Target, an HxlR-family transcriptional regulator from the PVC group: MTNQIAAAKSKCPLTDLVDIIGGRWKVLALWRLIDGCKRFTELRRAMPGVTQKMLTQQLRQLEEDGLVTRKIYPQVPPKVEYRLTKTGEELCTLLVTLADWATLHMPALEAGKVTKKRMTETQEVIV

Starting antibody Fv: VH: QVQLQQSGPDVVRPGVSVKISCKGSGYDFTKSTTHWVKQSHAKSLEWIGVIIPRLDLIKYNQKFKGKAAITVDKSSSTAYLELARLTSEDSAIYYCASKFSSLGEYYWGQGTSVTVSS VL: DIVLTQSPATLSVTPGDSVSLSCRASQTIGNNLHWYQQKSHESPRLLIKYATTLDSGIPSRFSGSGSGTDFTLSINSVETEDFGMYFCQQDDPIKITFGAGTKLELK

Co-folded model of the target and the binder:
């Protein structure tokens, strides 16, 4: 397992990136931090459908990967904010470019996907 | 305490450029996100673009590419909107709106009226 | 591209009336919708954030409801100071979108 994963990493660094930030919740959390730091509840509110447990897990993983950090303000009650690290900011600039591409192309890609699924289902029934 | 002060109104001739300023105070301007918004006579609000200094990122509404240029001077906490080759359709009130981290809300400048007349 | 459609365009009321203003998004936007009030010759003022949360200092006669694509701003017992324009705004970290607005005016 480890040796096979290492070989894949050396072949294409984008697969390593996808392994780190893969999943809609990690990408969406990064996205929502682009315009500034947020408290946990503010971030969850900006991410409809995410559970508290899932967001906690995603933020810990993003912290461990060095893309997000938390800042704790010593007050009562403690104020905790999440923000992008410098590395996270650099990644998010690239994600904005990718989002622009997605905005331009995803309608056509999704339309083709629906047509292909309909055709596949029709062929499966015949065959 | 958070305040956005915009430059005063301009009356200009067609074909000229205008540069509107938006000075922020009471927050760390370099950690904010600043938008520019056009409000034409009909009361509609149109997004022009955004500058996010932390990301060194500027984005424009496609409608305003070639018309608008957004810049920032971090040392003076001032954002700028330059409008080129003005026509009567550019006559509007222009707002800056900034969002800084922990409040999660936009603070608006007072607006700058631009009038393009012959 | 997300389009916000506000209705009605104009709402004529007498002070004391209760009213509802509608905003419909062309795609689901979850709770990422905000409501603004704008009086003549003033900057927009935030009323409701994230569809339902009243901003600080906003009178309790204002309330917001809805999620996904259908959102409502309600004003219980309109006061004379409430006349003006009301905009919904879809929030995105790098792009914001506005509805065309609803004018609330004296009947």
């Amino acid at each position: 397992m480890t040796n096979q994963i290492a070989a894949a990493k050396s072949k294409c660094p984008l697969t390593d990136l996808v392994d780190i930030i893969g999943g809609r919740w990690k990408v969406l959390a990064l996205w929502r931090l682009i315009d500034g730091c947020k408290r946990f509840t503010e971030l969850r509110r900006a991410m409809p459908g995410v559970t508290q447990k899932m967001l906690t897990q995603q933020l810990r993983q993003l912290e461990e990967d060095g893309l997000v950090t938390r800042k704790i303000y010593p007050q009562v009650p403690p104020k905790v904010e999440y923000r992008l690290t410098k590395t996270g900011e650099e990644l998010c600039t690239l994600l904005v470019t990718l989002a622009d591409w997605a905005t331009l192309h995803m309608p056509a890609l999704e339309a083709g996907k629906v047509t292909k699924k309909r055709m596949t289902e029709t062929q499966e029934v015949i065959v | 305490q958070v305040q956005l002060q915009q430059s005063g109104p301009d009356v200009v001739r067609p074909g000229v450029s205008v540069k509107i300023s938006c000075k922020g105070s009471g927050y760390d301007f370099t950690k904010s996100t600043t938008h520019w918004v056009k409000q034409s006579h009909a009361k509609s609000l149109e997004w022009i673009g955004v500058i996010i200094p932390r990301l060194d990122l500027i984005k424009y509404n496609q409608k305003f590419k070639g018309k608008a240029a957004i810049t920032v001077d971090k040392s003076s906490s001032t954002a700028y909107l330059e409008l080129a080759r003005l026509t009567s359709e550019d006559s509007a009130i222009y707002y800056c709106a900034s969002k800084f981290s922990s409040l999660g809300e936009y603070y608006w400048g007072q607006g700058t009226s631009v009038t393009v007349s012959s | 591209d997300i389009v916000l459609t506000q209705s009605p365009a104009t709402l004529s009321v007498t002070p004391g009336d209760s009213v509802s203003l509608s905003c419909r998004a062309s795609q689901t936007i979850g709770n990422n919708l905000h409501w603004y009030q704008q009086k003549s010759h003033e900057s927009p003022r935030l009323l409701i954030k994230y569809a339902t949360t009243l901003d600080s200092g906003i009178p309790s006669r204002f309330s917001g409801s809805g999620s996904g694509t259908d959102f409502t701003l309600s004003i219980n017992s309109v006061e004379t100071e409430d006349f003006g324009m009301y905009f919904c705004q879809q929030d995105d970290p790098i792009k914001i979108t506005f509805g065309a607005g609803t004018k609330l005016e004296l009947k």

The site combines helical residues, including Trp31, Arg32, Ile34, Arg45, Glu89, Val96 and Asp100, with a loop carrying Asp35, Cys37 and Arg39 and a strand bearing Glu81. Antibody residues are marked HC (heavy chain) or LC (light chain) and numbered sequentially along each chain; unmarked residues are the target's. All structures and outcomes here are computed predictions, untested by experiment.

Each variant is made from the incumbent, the best design so far, and compared with it.

What does LC p.Asn31Glu do in CDR-L1? The variant comes out ahead in the prediction and becomes the incumbent. The asparagine only grazes Arg45 and Pro48, whereas glutamate lies against Arg45 and forms a salt bridge. Its longer reach and negative charge probably explain the gain, though HC Ser102 also picks up contacts with Cys37 and Glu81.

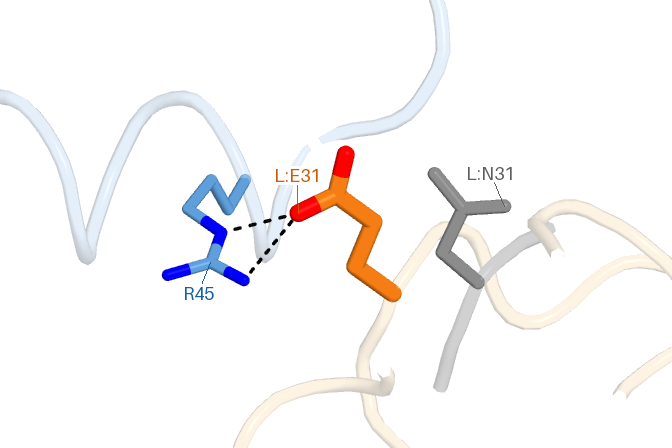
LC p.Asn31Glu beside Arg45, with the old side chain gray, the new one orange and target residues blue. Dashes in these pictures mark polar contacts in a single prediction; the text goes by what most predictions agree on, which may be fewer bonds.

How does LC p.Asp92Trp fare in CDR-L3? Predicted binding is much weaker. The aspartate hydrogen-bonds to Trp31 and pairs with Arg32, while tryptophan rests on Leu28 and Pro48. LC Asp91 takes up a salt bridge with Arg32, but neither that nor the new packing appears to compensate for putting a bulky ring in this polar spot.

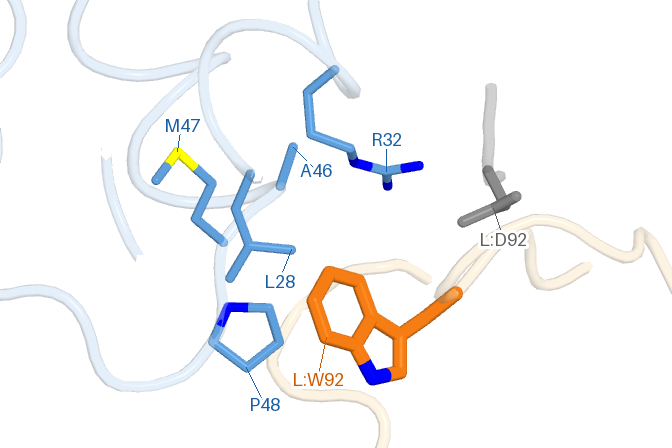
LC p.Asp92Trp near Leu28, Arg32 and Pro48, with the old binder laid onto the new pose.

What follows from HC p.Arg54Thr in CDR-H2 with HC p.Tyr106Asn in CDR-H3? The prediction is about level, so the incumbent stays. Threonine gives up the arginine's salt bridge to Glu89 and its hydrogen bond to the Ile34 backbone. At HC 106, a faint contact with Asp35 disappears. The arginine's bonds seem dispensable here, unless other changes offset their loss.

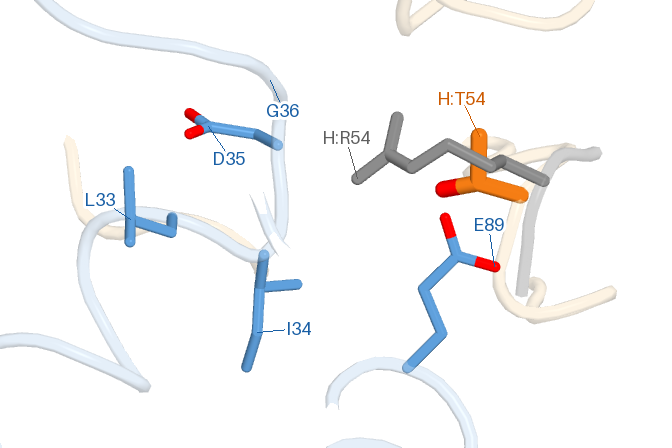
HC p.Arg54Thr near Ile34 and Glu89.

What about LC p.Pro93Glu with LC p.Ile94Pro in CDR-L3? By the model, this variant is far less likely to bind, and it cannot be placed reliably. In the incumbent, LC Pro93 nestles against Trp31, Arg32, Ile34 and Asp35, and LC Ile94 covers Trp31 and Val96. Adding charge beside this largely nonpolar patch could be costly, as could moving the proline that shapes the loop.

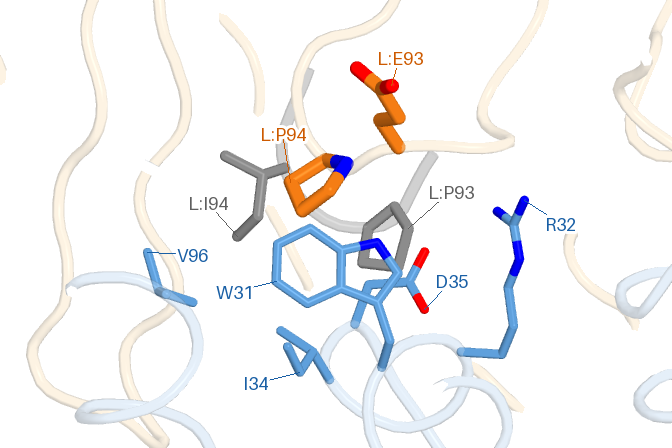
LC p.Pro93Glu and p.Ile94Pro on the earlier design's pose, near Trp31, Arg32, Ile34, Asp35 and Val96.

How does LC p.Thr53Glu play out in CDR-L2? Predicted binding is essentially unchanged, and the mutation is not kept. A hydrogen bond to Arg45 gives way to a salt bridge with Arg39, while LC Lys49 also ends up near that like-charged arginine. The exchange appears roughly even.

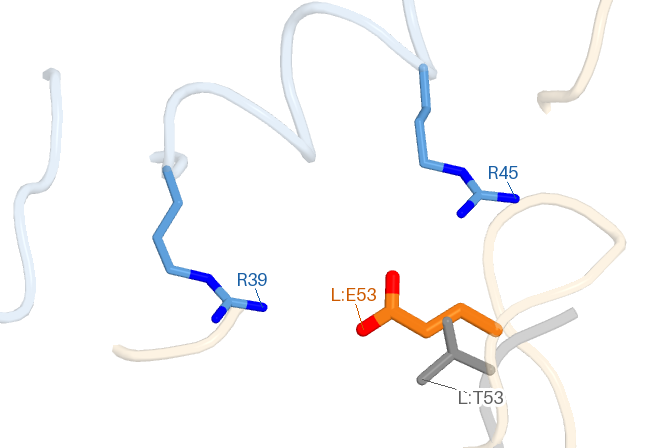
LC p.Thr53Glu with Arg39 and Arg45.

What happens with LC p.Tyr50Asn in CDR-L2 and LC p.Pro93Arg? The pair falls far behind in the prediction, with no dependable pose. Asparagine lacks the ring that lies on Arg45, and arginine puts a long, positive side chain where proline fits against Arg32. Either could be responsible.

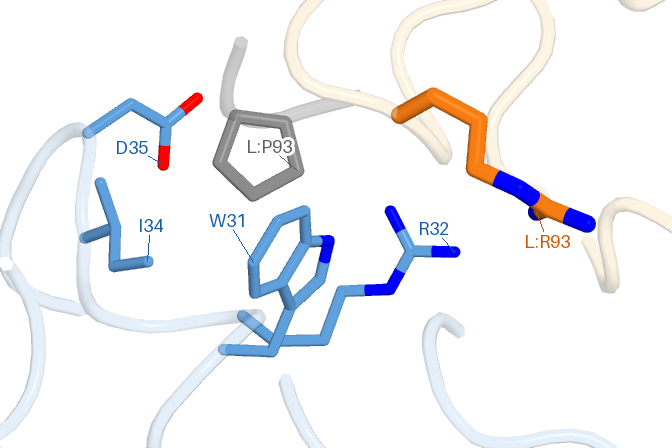
LC p.Pro93Arg on the earlier design's pose, near Trp31, Arg32, Ile34 and Asp35.

Where do HC p.Leu55Arg in CDR-H2 and LC p.Ile94Arg lead? This variant is expected to be a much weaker binder, and its placement is uncertain. HC Leu55 normally leans on Glu89, and LC Ile94 on Trp31 and Val96. Arginine might seem a natural partner for Glu89, but both mutations replace hydrophobic packing with a charge that may be hard to bury.

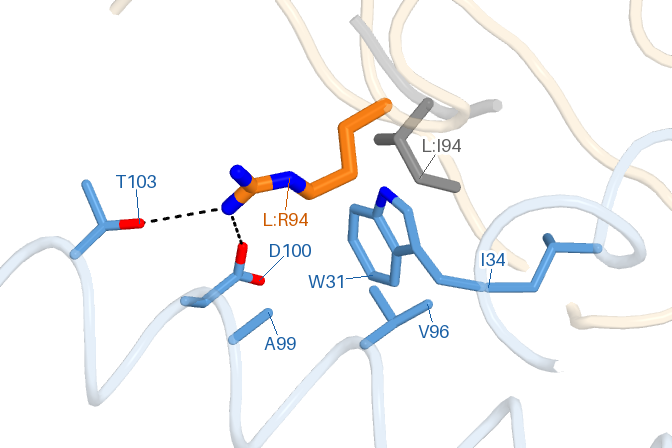
LC p.Ile94Arg near Trp31, Val96 and Asp100.

What is the effect of HC p.Arg54Ile with HC p.Lys99Arg in CDR-H3? Predicted binding is weaker. Isoleucine still touches Glu89 but cannot make the arginine's polar bonds. HC Arg99 keeps the salt bridge to Asp35 but loses the lysine's packing there, and HC Ser102 lets go of Cys37 and Glu81. Since threonine at HC 54 is tolerated in another pairing, a disturbed CDR-H3 is a plausible but unproven cause.

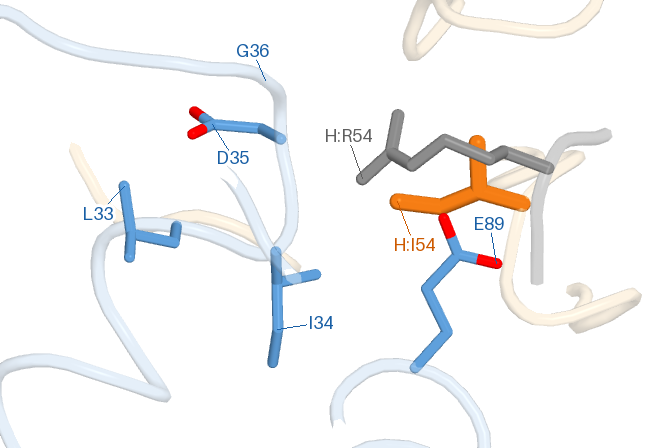
HC p.Arg54Ile near Ile34 and Glu89.

How do HC p.Leu55Gln and LC p.Asp92Arg fare together? They come out far behind, and the model settles on no clear pose. Glutamine makes the contact with Glu89 more polar, while arginine reverses the charge facing Arg32. Repulsion would fit the earlier cost of replacing LC Asp92, though the glutamine may contribute.

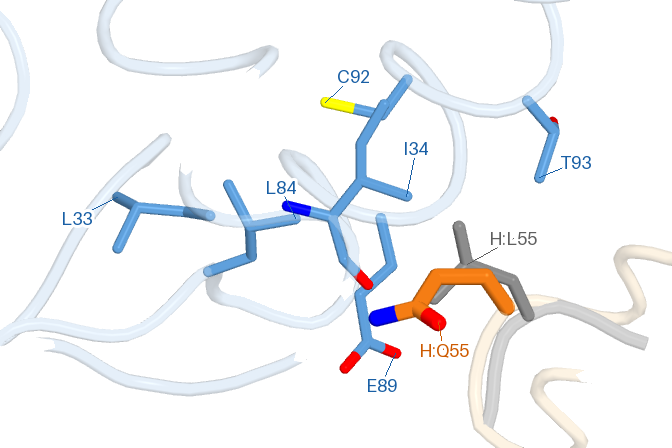
HC p.Leu55Gln on the earlier design's pose, near Ile34, Leu84 and Glu89.

What comes of HC p.Ser102Pro in CDR-H3 with LC p.Pro93Ala? Binding is much less likely, by the model, which offers no trustworthy arrangement. Proline cannot reproduce the serine's hydrogen bond to Glu81 and constrains the backbone. Alanine offers less surface and rigidity beside Trp31 and Ile34. Their separate effects are unknown.

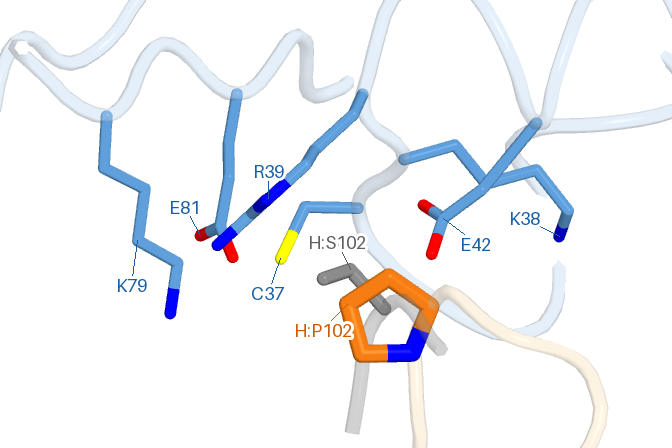
HC p.Ser102Pro near Cys37, Lys38 and Glu81.

What do HC p.Pro53Ile in CDR-H2 and LC p.Asn32Asp in CDR-L1 bring? Predicted binding is stronger, and both mutations enter the incumbent. Aspartate still sits against Ala46 but trades a hydrogen bond to its backbone for a salt bridge with Arg32. HC 53 makes no lasting target contact before or after, yet neighboring HC Ile52 now reaches Ile34. Charge pairing and an adjusted loop could both help.

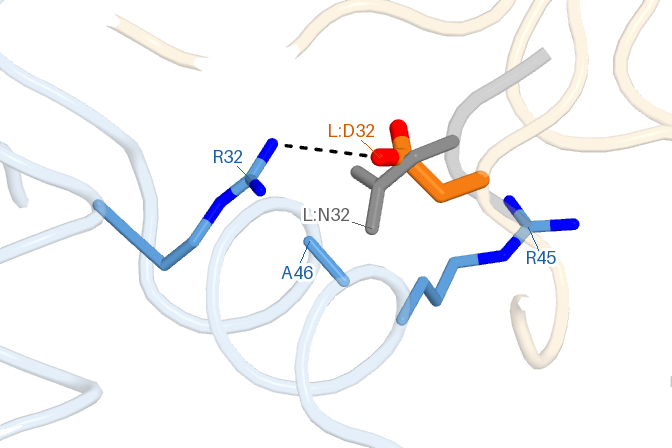
LC p.Asn32Asp with Arg32, Arg45 and Ala46.

What if LC p.Asp32Asn is combined with LC p.Tyr50Asn? The variant comes out behind in the prediction. The salt bridge to Arg32 fades to a glancing contact. LC 50 loses its packing on Glu42 and Arg45, along with a backbone hydrogen bond to Arg45. Both losses plausibly loosen the light chain's hold.

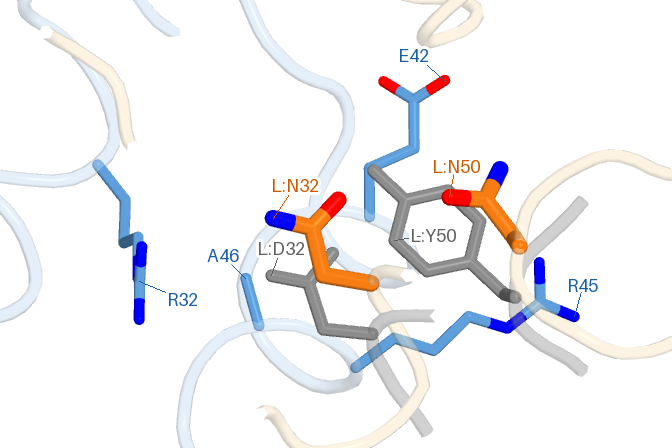
LC p.Asp32Asn and p.Tyr50Asn with Arg32, Glu42, Arg45 and Ala46.

How does CDR-H3 respond to HC p.Ser101Gly with HC p.Leu103Asp? The variant is expected to be a stronger binder and takes over as incumbent. Where leucine only brushes Arg39 and Glu42, aspartate forms a salt bridge with Arg39 and gains a backbone hydrogen bond to Glu42, despite their like charges. Glycine, like serine, hardly meets Cys37. The new bonds offer the simplest explanation, although glycine's flexibility may help them form.

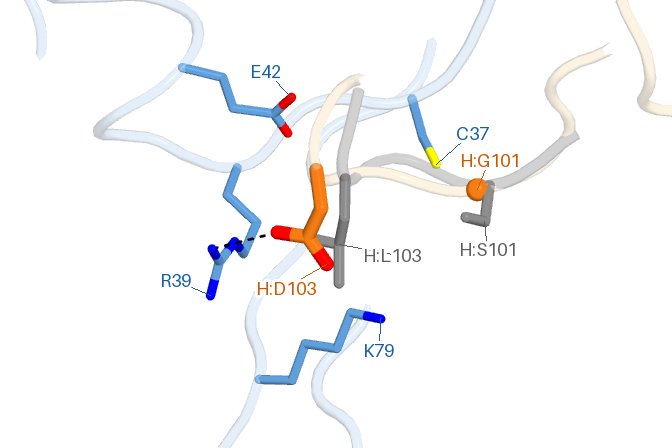
HC p.Leu103Asp and p.Ser101Gly with Cys37, Arg39 and Glu42.

What results from LC p.Thr53Asp with LC p.Ile94Leu? The prediction hardly moves, and neither is kept. Aspartate turns the hydrogen bond with Arg45 into a salt bridge, and leucine touches Val96 as well as Trp31. Elsewhere, HC Asp103 loses its backbone bond to Glu42, so gains and losses may cancel.

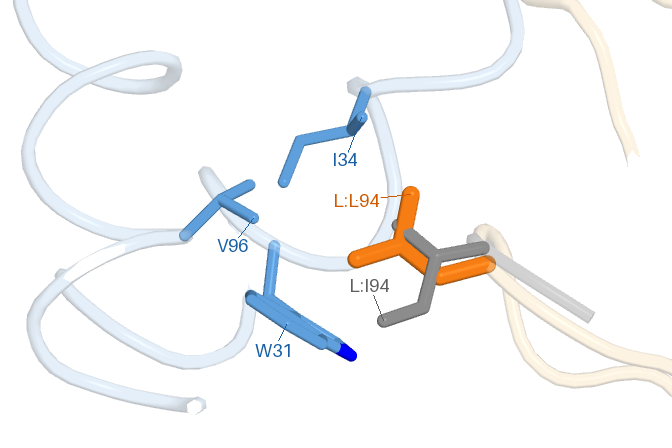
LC p.Ile94Leu with Trp31, Ile34 and Val96.

And LC p.Ile94Leu alone? It finishes about even in the prediction, leaving the incumbent in place. Leucine again adds Val96 to the Trp31 contact, while HC Arg54 slips from Arg83 and Leu84. Either hydrophobic side chain appears to serve, which suggests that the previous variant's aspartate adds little too.

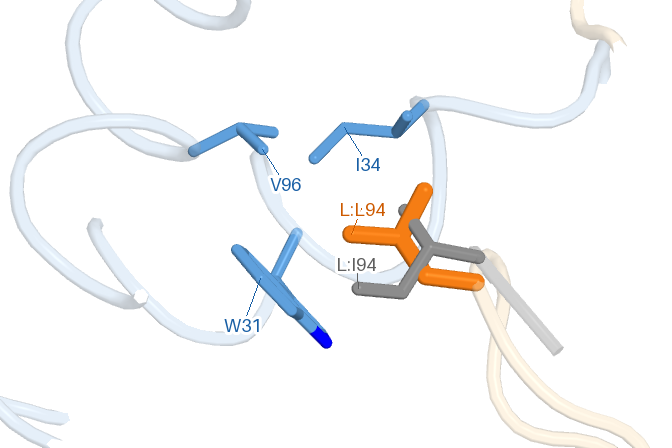
LC p.Ile94Leu on its own, beside Trp31, Ile34 and Val96.

What does LC p.Gly30Leu with LC p.Asp32Asn do to CDR-L1? By the model, binding becomes less likely. Leucine packs against Pro48, which glycine only skims, but asparagine forfeits the Arg32 salt bridge, and LC Glu31 loses a backbone bond to Arg45. Both variants that restore this asparagine fall behind, which points to the aspartate's value without isolating it.

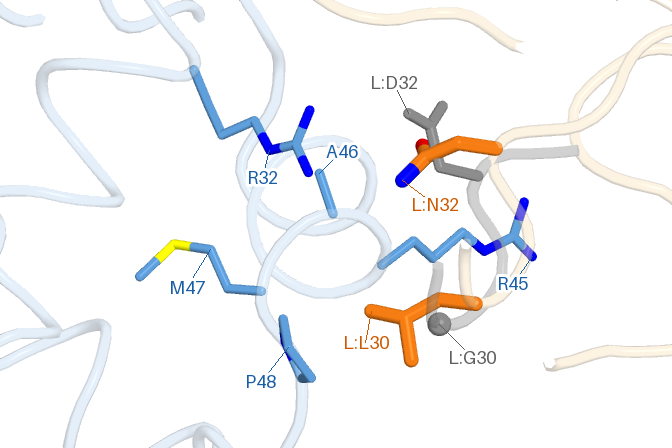
LC p.Asp32Asn and p.Gly30Leu with Arg32, Arg45, Ala46 and Pro48.

How does LC p.Asp91Asn fare in CDR-L3? Predicted binding stays much the same, and the incumbent stands. Asparagine keeps the backbone hydrogen bond to Arg32 and removes a like charge near Asp35. However, HC Lys99 loses its salt bridge to Asp35, perhaps offsetting that relief.

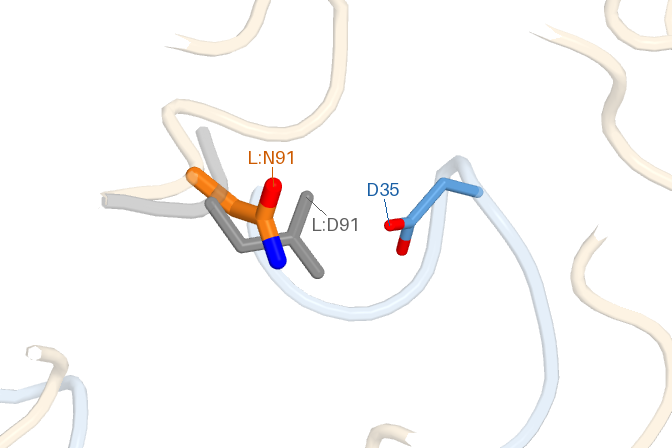
LC p.Asp91Asn beside Asp35.

The best design carries LC p.Asn31Glu, LC p.Asn32Asp, HC p.Pro53Ile, HC p.Ser101Gly and HC p.Leu103Asp. It comes out far ahead of the start in the prediction, with a confidently modelled interface.

Final sequence: VH: QVQLQQSGPDVVRPGVSVKISCKGSGYDFTKSTTHWVKQSHAKSLEWIGVIIIRLDLIKYNQKFKGKAAITVDKSSSTAYLELARLTSEDSAIYYCASKFGSDGEYYWGQGTSVTVSS VL: DIVLTQSPATLSVTPGDSVSLSCRASQTIGEDLHWYQQKSHESPRLLIKYATTLDSGIPSRFSGSGSGTDFTLSINSVETEDFGMYFCQQDDPIKITFGAGTKLELK

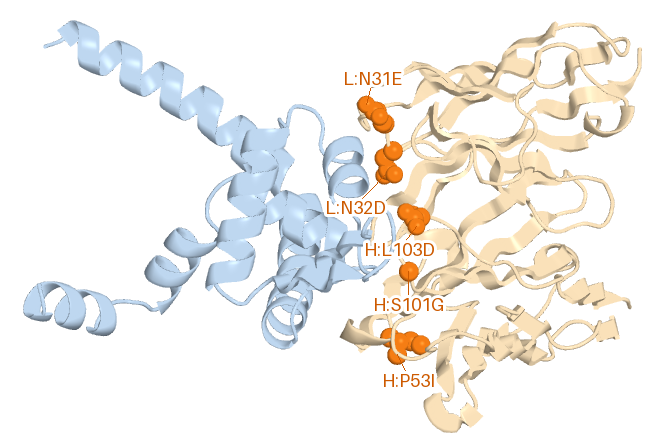
The final complex, with the target pale blue, the binder pale orange and side chains that differ from the start as orange spheres.

For this target, the predictions favor acidic side chains facing its arginines: LC Glu31 at Arg45, LC Asp32 at Arg32 and HC Asp103 at Arg39. Only the first is tested alone, and a further acid at LC 53 brings no clear gain. They also favor keeping LC Pro93 and isoleucine or leucine at LC 94 against Trp31, LC Tyr50 against Glu42 and Arg45, HC Leu55 against Glu89, and HC Ser102 bonded to Glu81, although the evidence comes mostly from paired mutations. HC Lys59 and HC Lys99 supply positive partners for Asp100 and Asp35.

The modelled results argue against replacing LC Asp92 with a bulky or positive residue, putting charge at LC 93 or 94, and moving prolines into or out of the contacting CDR3 positions. A new salt bridge appears most useful when it adds to the existing contacts rather than replacing one.